# Fitting a minibinder to a Bacteroidales Ig-like domain

A phenylalanine sits at the end of a short helix, beside a β-strand, in an Ig-like domain-containing protein from Bacteroidales. This surface is the target of a 64-residue minibinder. All structures here are modeled, and the effects on binding are estimates that no experiment has tested.

Target sequence: MNSASYIKLWNSGTSVNDEVQTFDLLSYEYKLEKPASVNGQVTGQTQGGNVVCMISGFPASTLLKWMFDGYLLKDAEIFDSLTGTRINVKEAKCSDFKIQVNKRKNQVIFHLSAMVLDFGDSCFSRP

Starting binder: MILEIIKKLVEAIMSLFGVDFTFTINSPDEATIRIRRIKRNPEEARKALEEILKILKEEIEKLS

The two are predicted to dock like this:
């Protein structure tokens, strides 16, 4: 009750203070991706993934800009108040965007595909 | 009824931008818009969607 789960979003490569948007996070779900090998170089240390987020409310213009701009990358901070988990998201694209419009409430469900998902203290170590 | 009219309008407008787009009427007072890809004029498509969403919200709020 003290704090709700949230997602904060900002454009990658900008100061967090410039234009951060915070949304109430109703639910989220993630799936980690196996790091791709490039010429046998760095593998298993940079971990990306997909996150599906459900937020309450009508979609903000900046969120729609993210969906409509195929080159815009955003960083994010996801906070799960039930578990205290924080997920730092780097260089994410928005790929699948659903807007539910209802008399009583509106919801947005969006998929992000991120270069990095970081769960704070190295929860997912790789050999 | 009104959602069906809006659906036809939205589909016609979004087809101009080659948007991979679905409008689903879930109930008489609820609709879902899904967007996956935008092929051309993304800024104009976004502005059009913003106007469509405003209209959709206003008309749904009028339903009793």
């Amino acid at each position: 009750m003290n704090s709700a789960s949230y997602i904060k979003l900002w454009n990658s490569g900008t100061s967090v203070n410039d234009e951060v948007q915070t949304f109430d996070l109703l639910s989220y779900e993630y799936k980690l991706e196996k790091p791709a090998s490039v010429n046998g170089q760095v593998t298993g240390q940079t971990q990306g993934g997909n996150v599906v987020c459900m937020i309450s409310g009508f979609p903000a213009s900046t969120l729609l800009k993210w969906m409509f701009d195929g080159y815009l990358l955003k960083d994010a901070e996801i906070f799960d108040s039930l578990t205290g988990t924080r997920i730092n998201v780097k260089e994410a694209k928005c790929s699948d965007f659903k807007i539910q419009v209802n008399k009583r409430k509106n919801q947005v469900i969006f998929h992000l595909s991120a270069m990095v998902l970081d769960f704070g203290d190295s929860c997912f170590s790789r050999p | 009824m009104i959602l069906e009219i809006i659906k036809k309008l939205v589909e016609a407008i979004m087809s101009l931008f080659g948007v991979d787009f679905t409008f689903t009427i879930n109930s008489p007072d609820e609709a879902t818009i899904r967007i996956r890809r935008i092929k051309r004029n993304p800024e104009e498509a976004r502005k059009a969607l913003e106007e469509i969403l405003k209209i959709l919200k206003e008309e749904i709020e009028k339903l009793s």

The binder's second strand pairs with the target strand at Phe97, Ile99 and Val101, while its second helix lies across target Phe68, Leu64 and Phe58. Each round makes replacements in the baseline, the best binder so far.

## Round 1: E30Q and L56N

With E30Q and L56N, the binder is predicted to bind far more weakly. In the baseline, strand residue Glu30 hydrogen-bonds to target Gln100 and Asn102, and helix residue Leu56 rests against target Val101. The variant has no reliable placement, perhaps because polar asparagine makes a poor partner for valine.

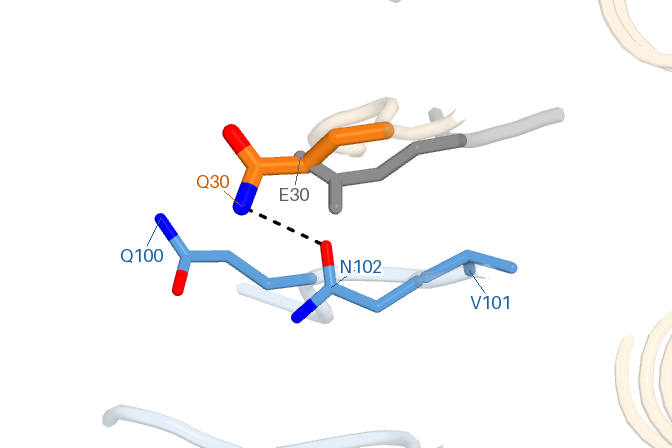
E30Q beside target Gln100, Val101 and Asn102, with the old side chain gray, the new one orange and the target blue. Each close-up shows one of several predicted models, with close polar atoms joined by dashes; some don't hold up in repeat predictions, and the text doesn't count them.

## Round 2: I33S and K57L

I33S and K57L are expected to hurt greatly. Binder Ile33 pairs through its backbone with target Ile99, and Lys57 reaches from the binder helix to target Phe58. No dependable complex emerges. Serine favors strands less than isoleucine does and may loosen the pairing, although either replacement could be responsible.

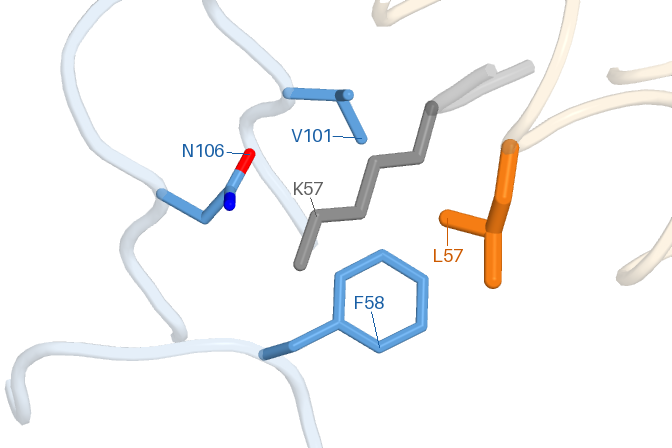
K57L, overlaid on the baseline pose, near target Phe58 and Val101.

## Round 3: R36S and R46Y

The R36S and R46Y variant is a poorer predicted binder. On the helix, Tyr46 keeps the arginine's contacts with target Leu64, Lys65 and Phe68 and adds Ser61. On the strand, Ser36 gives up glancing contacts with target Met67 and Asp96. Removing a positive charge near that aspartate may outweigh the added packing.

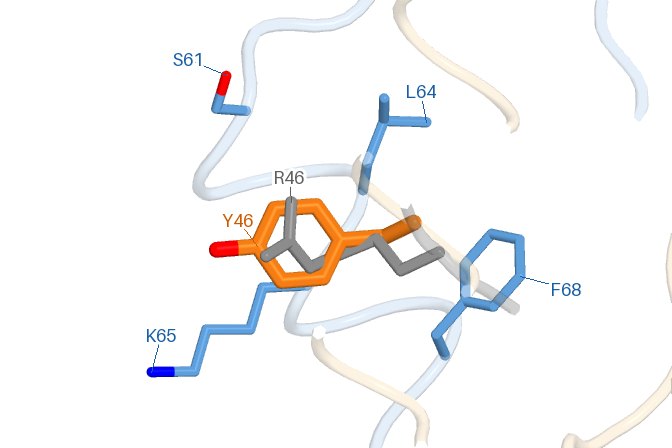
R46Y with target Ser61, Leu64, Lys65 and Phe68.

## Round 4: I38E and E61S

Combining I38E with E61S gives a design that underperforms in silico. Binder loop position 38 still meets target Phe68, and helix position 61 still only grazes target Lys103. The partners are the same, but a carboxylate probably suits the aromatic ring less than a hydrocarbon does.

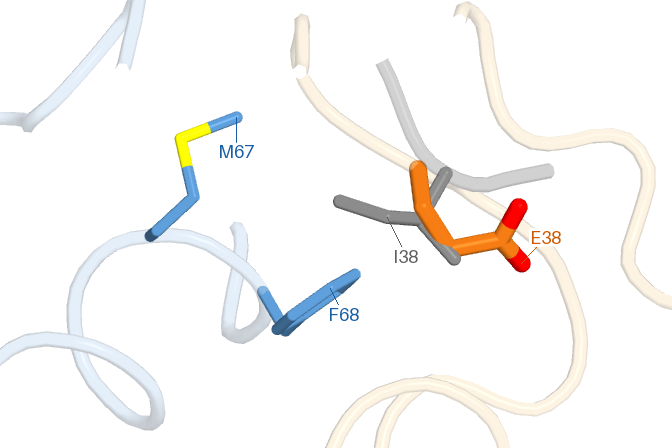
I38E next to target Met67 and Phe68.

## Round 5: T32I and K39T

With T32I and K39T, the binder is predicted to bind more tightly. Strand residue Thr32 hardly reaches the target, whereas Ile32 lies against target Lys98 and Gln100. Isoleucine favors strands and plausibly covers the methylene groups of these long side chains. Loop position 39 makes no lasting contact before or after, while binder Pro42 gains one with target Phe68. Both replacements enter the baseline, their separate contributions unknown.

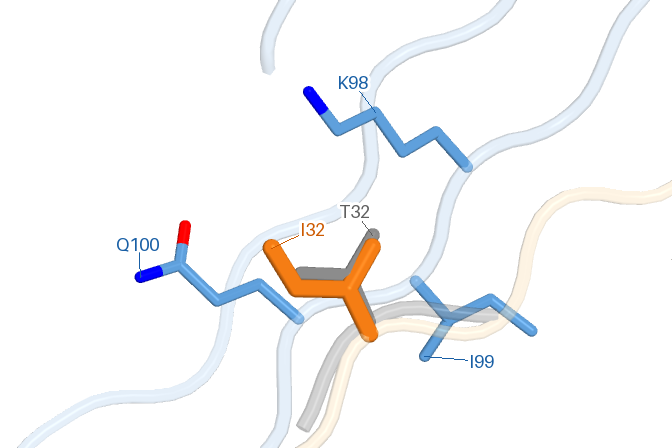
T32I across from target Lys98, Ile99 and Gln100.

## Round 6: D29G and L49A

D29G and L49A are predicted to be very harmful. Binder loop residue Asp29 only skims target residues 101 to 104, but helix residue Leu49 presses on target Phe68. The variant cannot be placed with confidence. Alanine may leave a gap beside the ring, and glycine may slacken the loop.

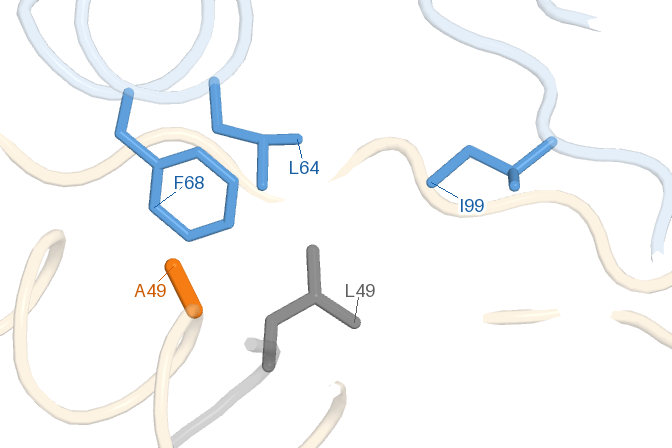
L49A, overlaid on the baseline pose, with target Leu64, Phe68 and Ile99.

## Round 7: R34L and I60H

A far poorer predicted binder results from R34L and I60H. Baseline Arg34 forms a salt bridge with target Asp96, and Ile60, late in the binder helix, covers target Val101, Asn102 and Lys103. Losing the charge pair while making that cover more polar could explain why no convincing complex forms.

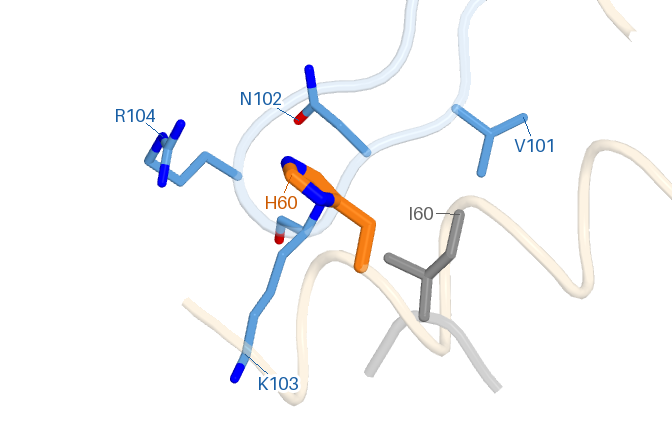
I60H, overlaid on the baseline pose, near target Val101, Asn102 and Lys103.

## Round 8: I38W and A45W

The design carrying I38W and A45W underperforms badly in silico. Ile38 in the binder loop and Ala45 in the helix both touch target Phe68, with Ile38 also reaching Met67. The variant's position is uncertain, and two bulky indoles probably overcrowd the space around the ring.

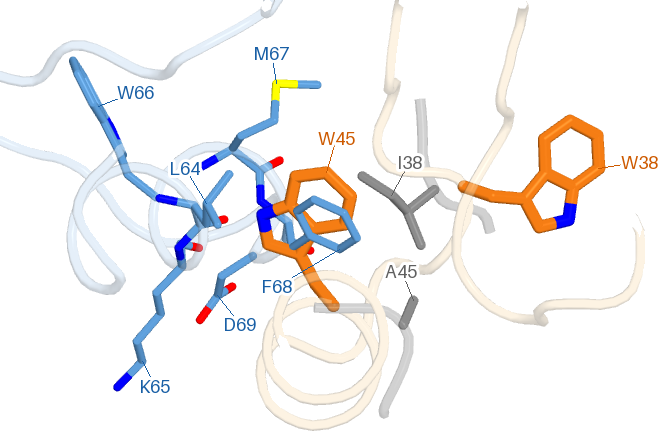
I38W and A45W, overlaid on the baseline pose, around target Met67 and Phe68.

## Round 9: E50F and L56Q

E50F and L56Q are expected to hurt severely. Along the binder helix, Glu50 hydrogen-bonds to target Ser61 and contacts Leu64, while Leu56 meets target Val101. No trustworthy arrangement remains. Phenylalanine cannot supply that side-chain hydrogen bond, and position 56 again turns polar, so either change may contribute.

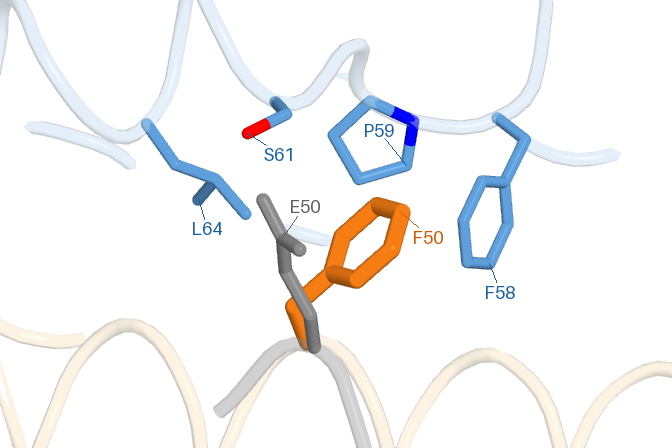
E50F among target Phe58, Pro59, Ser61 and Leu64.

## Round 10: R37G and I38V

The design carrying R37G and I38V outperforms the baseline in silico. In the binder loop, Val38 stays against target Phe68 and trades Met67 for Gly70, while position 37 remains marginal to the interface. Binder Met14 and Val19 now reach Phe68 as Arg46 leaves it, and binder Ile33 settles against target Ile99. A smaller, more flexible loop may let the binder close around the ring. Both replacements are carried forward.

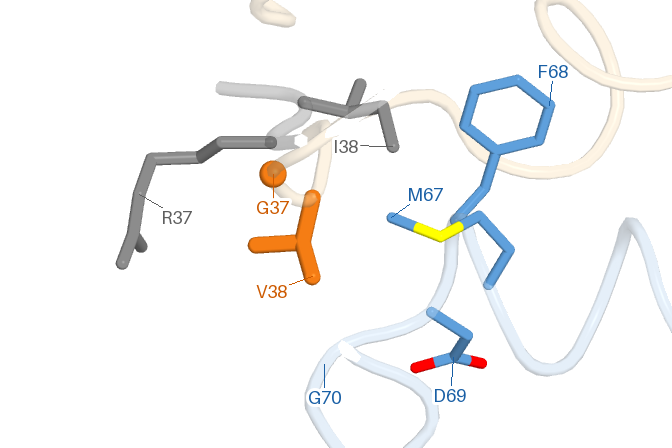
R37G and I38V beside target Met67, Phe68, Asp69 and Gly70.

## Round 11: I35R and R46K

After I35R and R46K, the design is predicted to bind much more weakly. Binder Arg35 retains the strand pairing with target Phe97 and adds a hydrogen bond to the Met67 backbone; Lys46 hydrogen-bonds to target Ser61. However, target Phe68 loses its packing with binder Val38 and a backbone hydrogen bond that Thr39 makes in the current baseline. A charge beside the ring may displace the loop.

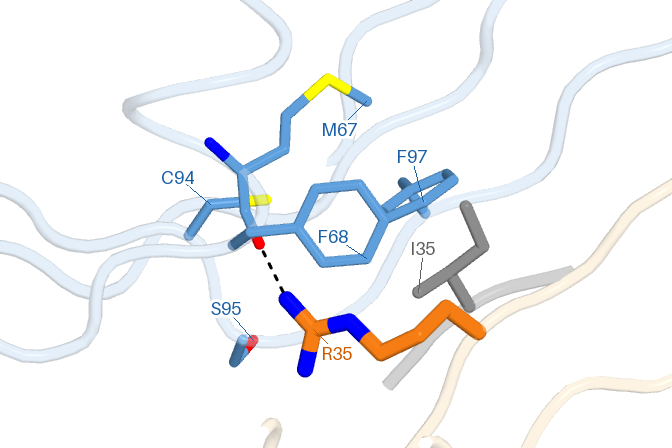
I35R with target Met67, Phe68 and Phe97.

## Round 12: R34N and R46T

R34N and R46T are predicted to be harmless, with no clear gain, so the baseline stands. Binder Asn34 loses the salt bridge to target Asp96 and leans on Lys98 instead. Thr46 preserves the packing with target Ser61, Leu64 and Lys65. Neither arginine appears essential, although new contacts, including a hydrogen bond from binder Lys57 to the target Asn102 backbone, may compensate.

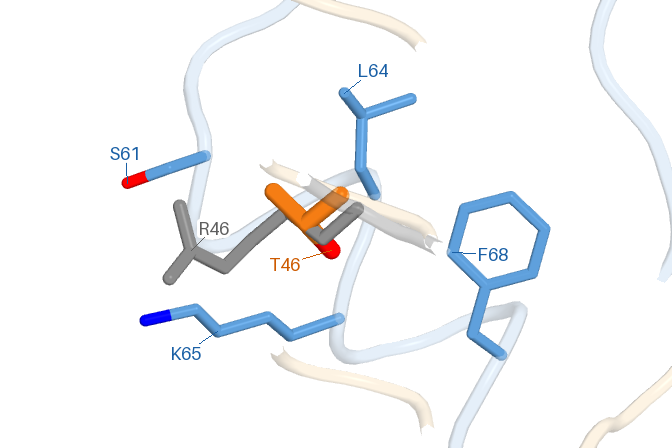
R46T facing target Ser61, Leu64, Lys65 and Phe68.

## Round 13: M14R and E50Y

M14R and E50Y make a much poorer predicted binder. In the binder's first helix, Arg14 abandons the methionine's contact with target Phe68. Tyr50 hydrogen-bonds to the target backbone at Pro59 and Ser61, but binder Glu30 lets go of target Gln100. The new bonds apparently do not repay the losses at the ring and along the strand.

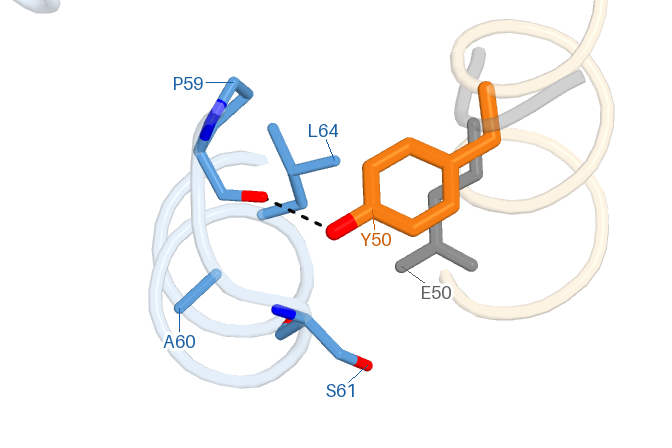
E50Y near target Pro59, Ser61 and Leu64.

## Round 14: I33V and G37Y

Together, I33V and G37Y are predicted to be highly harmful. Baseline Ile33 both pairs with and rests against target Ile99, while Gly37 brushes target Met67, Phe68 and Ser95. The variant finds no well-defined pose. Valine may pack less fully, or tyrosine may disfavor a loop shape that glycine allows.

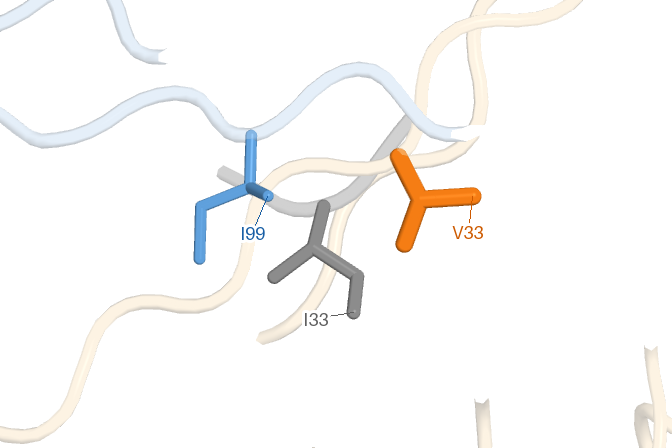
I33V, overlaid on the baseline pose, opposite target Ile99.

## Round 15: A31L and I35K

The A31L and I35K variant underperforms by a wide margin in silico. Both strand positions keep their backbone bonds, to target Val101 and Phe97 respectively, and Lys35 adds a hydrogen bond to the target Met67 backbone. Yet binder Met14 and Val19 lose touch with target Phe68. As in round 11, a positive charge at position 35 may disturb the nonpolar cluster.

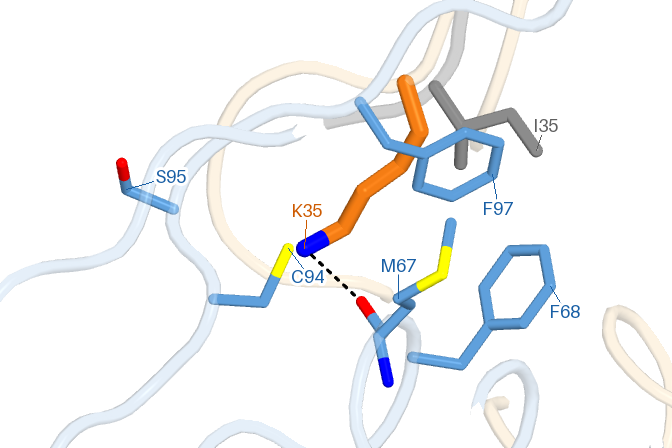
I35K with target Met67, Phe68 and Phe97.

## Round 16: G37R and P42L

G37R and P42L are expected to hurt substantially. Binder Arg37 holds no stable contact, and Leu42 only grazes target Phe68 and Asp69, which proline meets closely at the start of the helix. Binder Met14, Val19 and Ile33 lose the packing gained in round 10. This suggests that Gly37 supports that arrangement, though losing proline could also undo it.

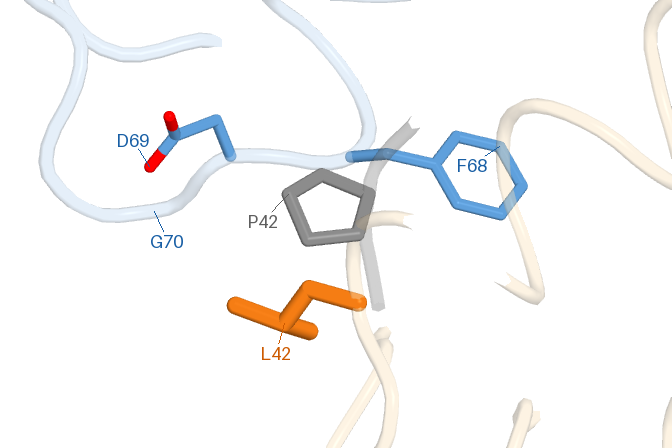
P42L beside target Phe68, Asp69 and Gly70.

## The resulting design

The best design comes from round 10 and carries T32I, R37G, I38V and K39T. It is a far better predicted binder than the start, with a confidently modeled interface.

Final binder: MILEIIKKLVEAIMSLFGVDFTFTINSPDEAIIRIRGVTRNPEEARKALEEILKILKEEIEKLS

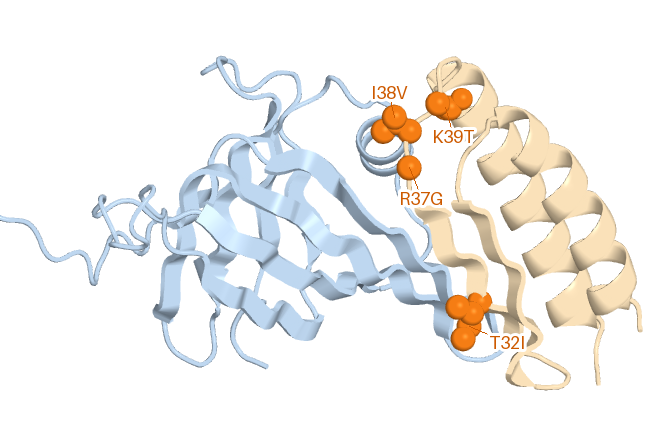
The final complex, with the target pale blue, the binder pale orange and side chains that differ from the start as orange spheres.

## What this target wants

Because replacements come in pairs, preferences at single positions are inferences. The predictions chiefly favor a close, largely nonpolar enclosure for target Phe68, including binder Met14, Val19, Ile35, Val38, Pro42, Ala45 and Leu49, with glycine at loop position 37.

They also favor backbone pairing through binder positions 31, 33 and 35, with isoleucines at 32 and 33. Hydrophobic Leu53, Leu56 and Ile60 cover the target strand around Ile99 and Val101, while binder Glu30 and Glu50 supply hydrogen bonds. Positions 34 and 46 can accept smaller polar residues.

The predictions argue against charges, tryptophan-sized bulk or cavities around Phe68, and against polar side chains at binder positions 56 and 60. An added hydrogen bond is not expected to make up for disrupted packing around the ring.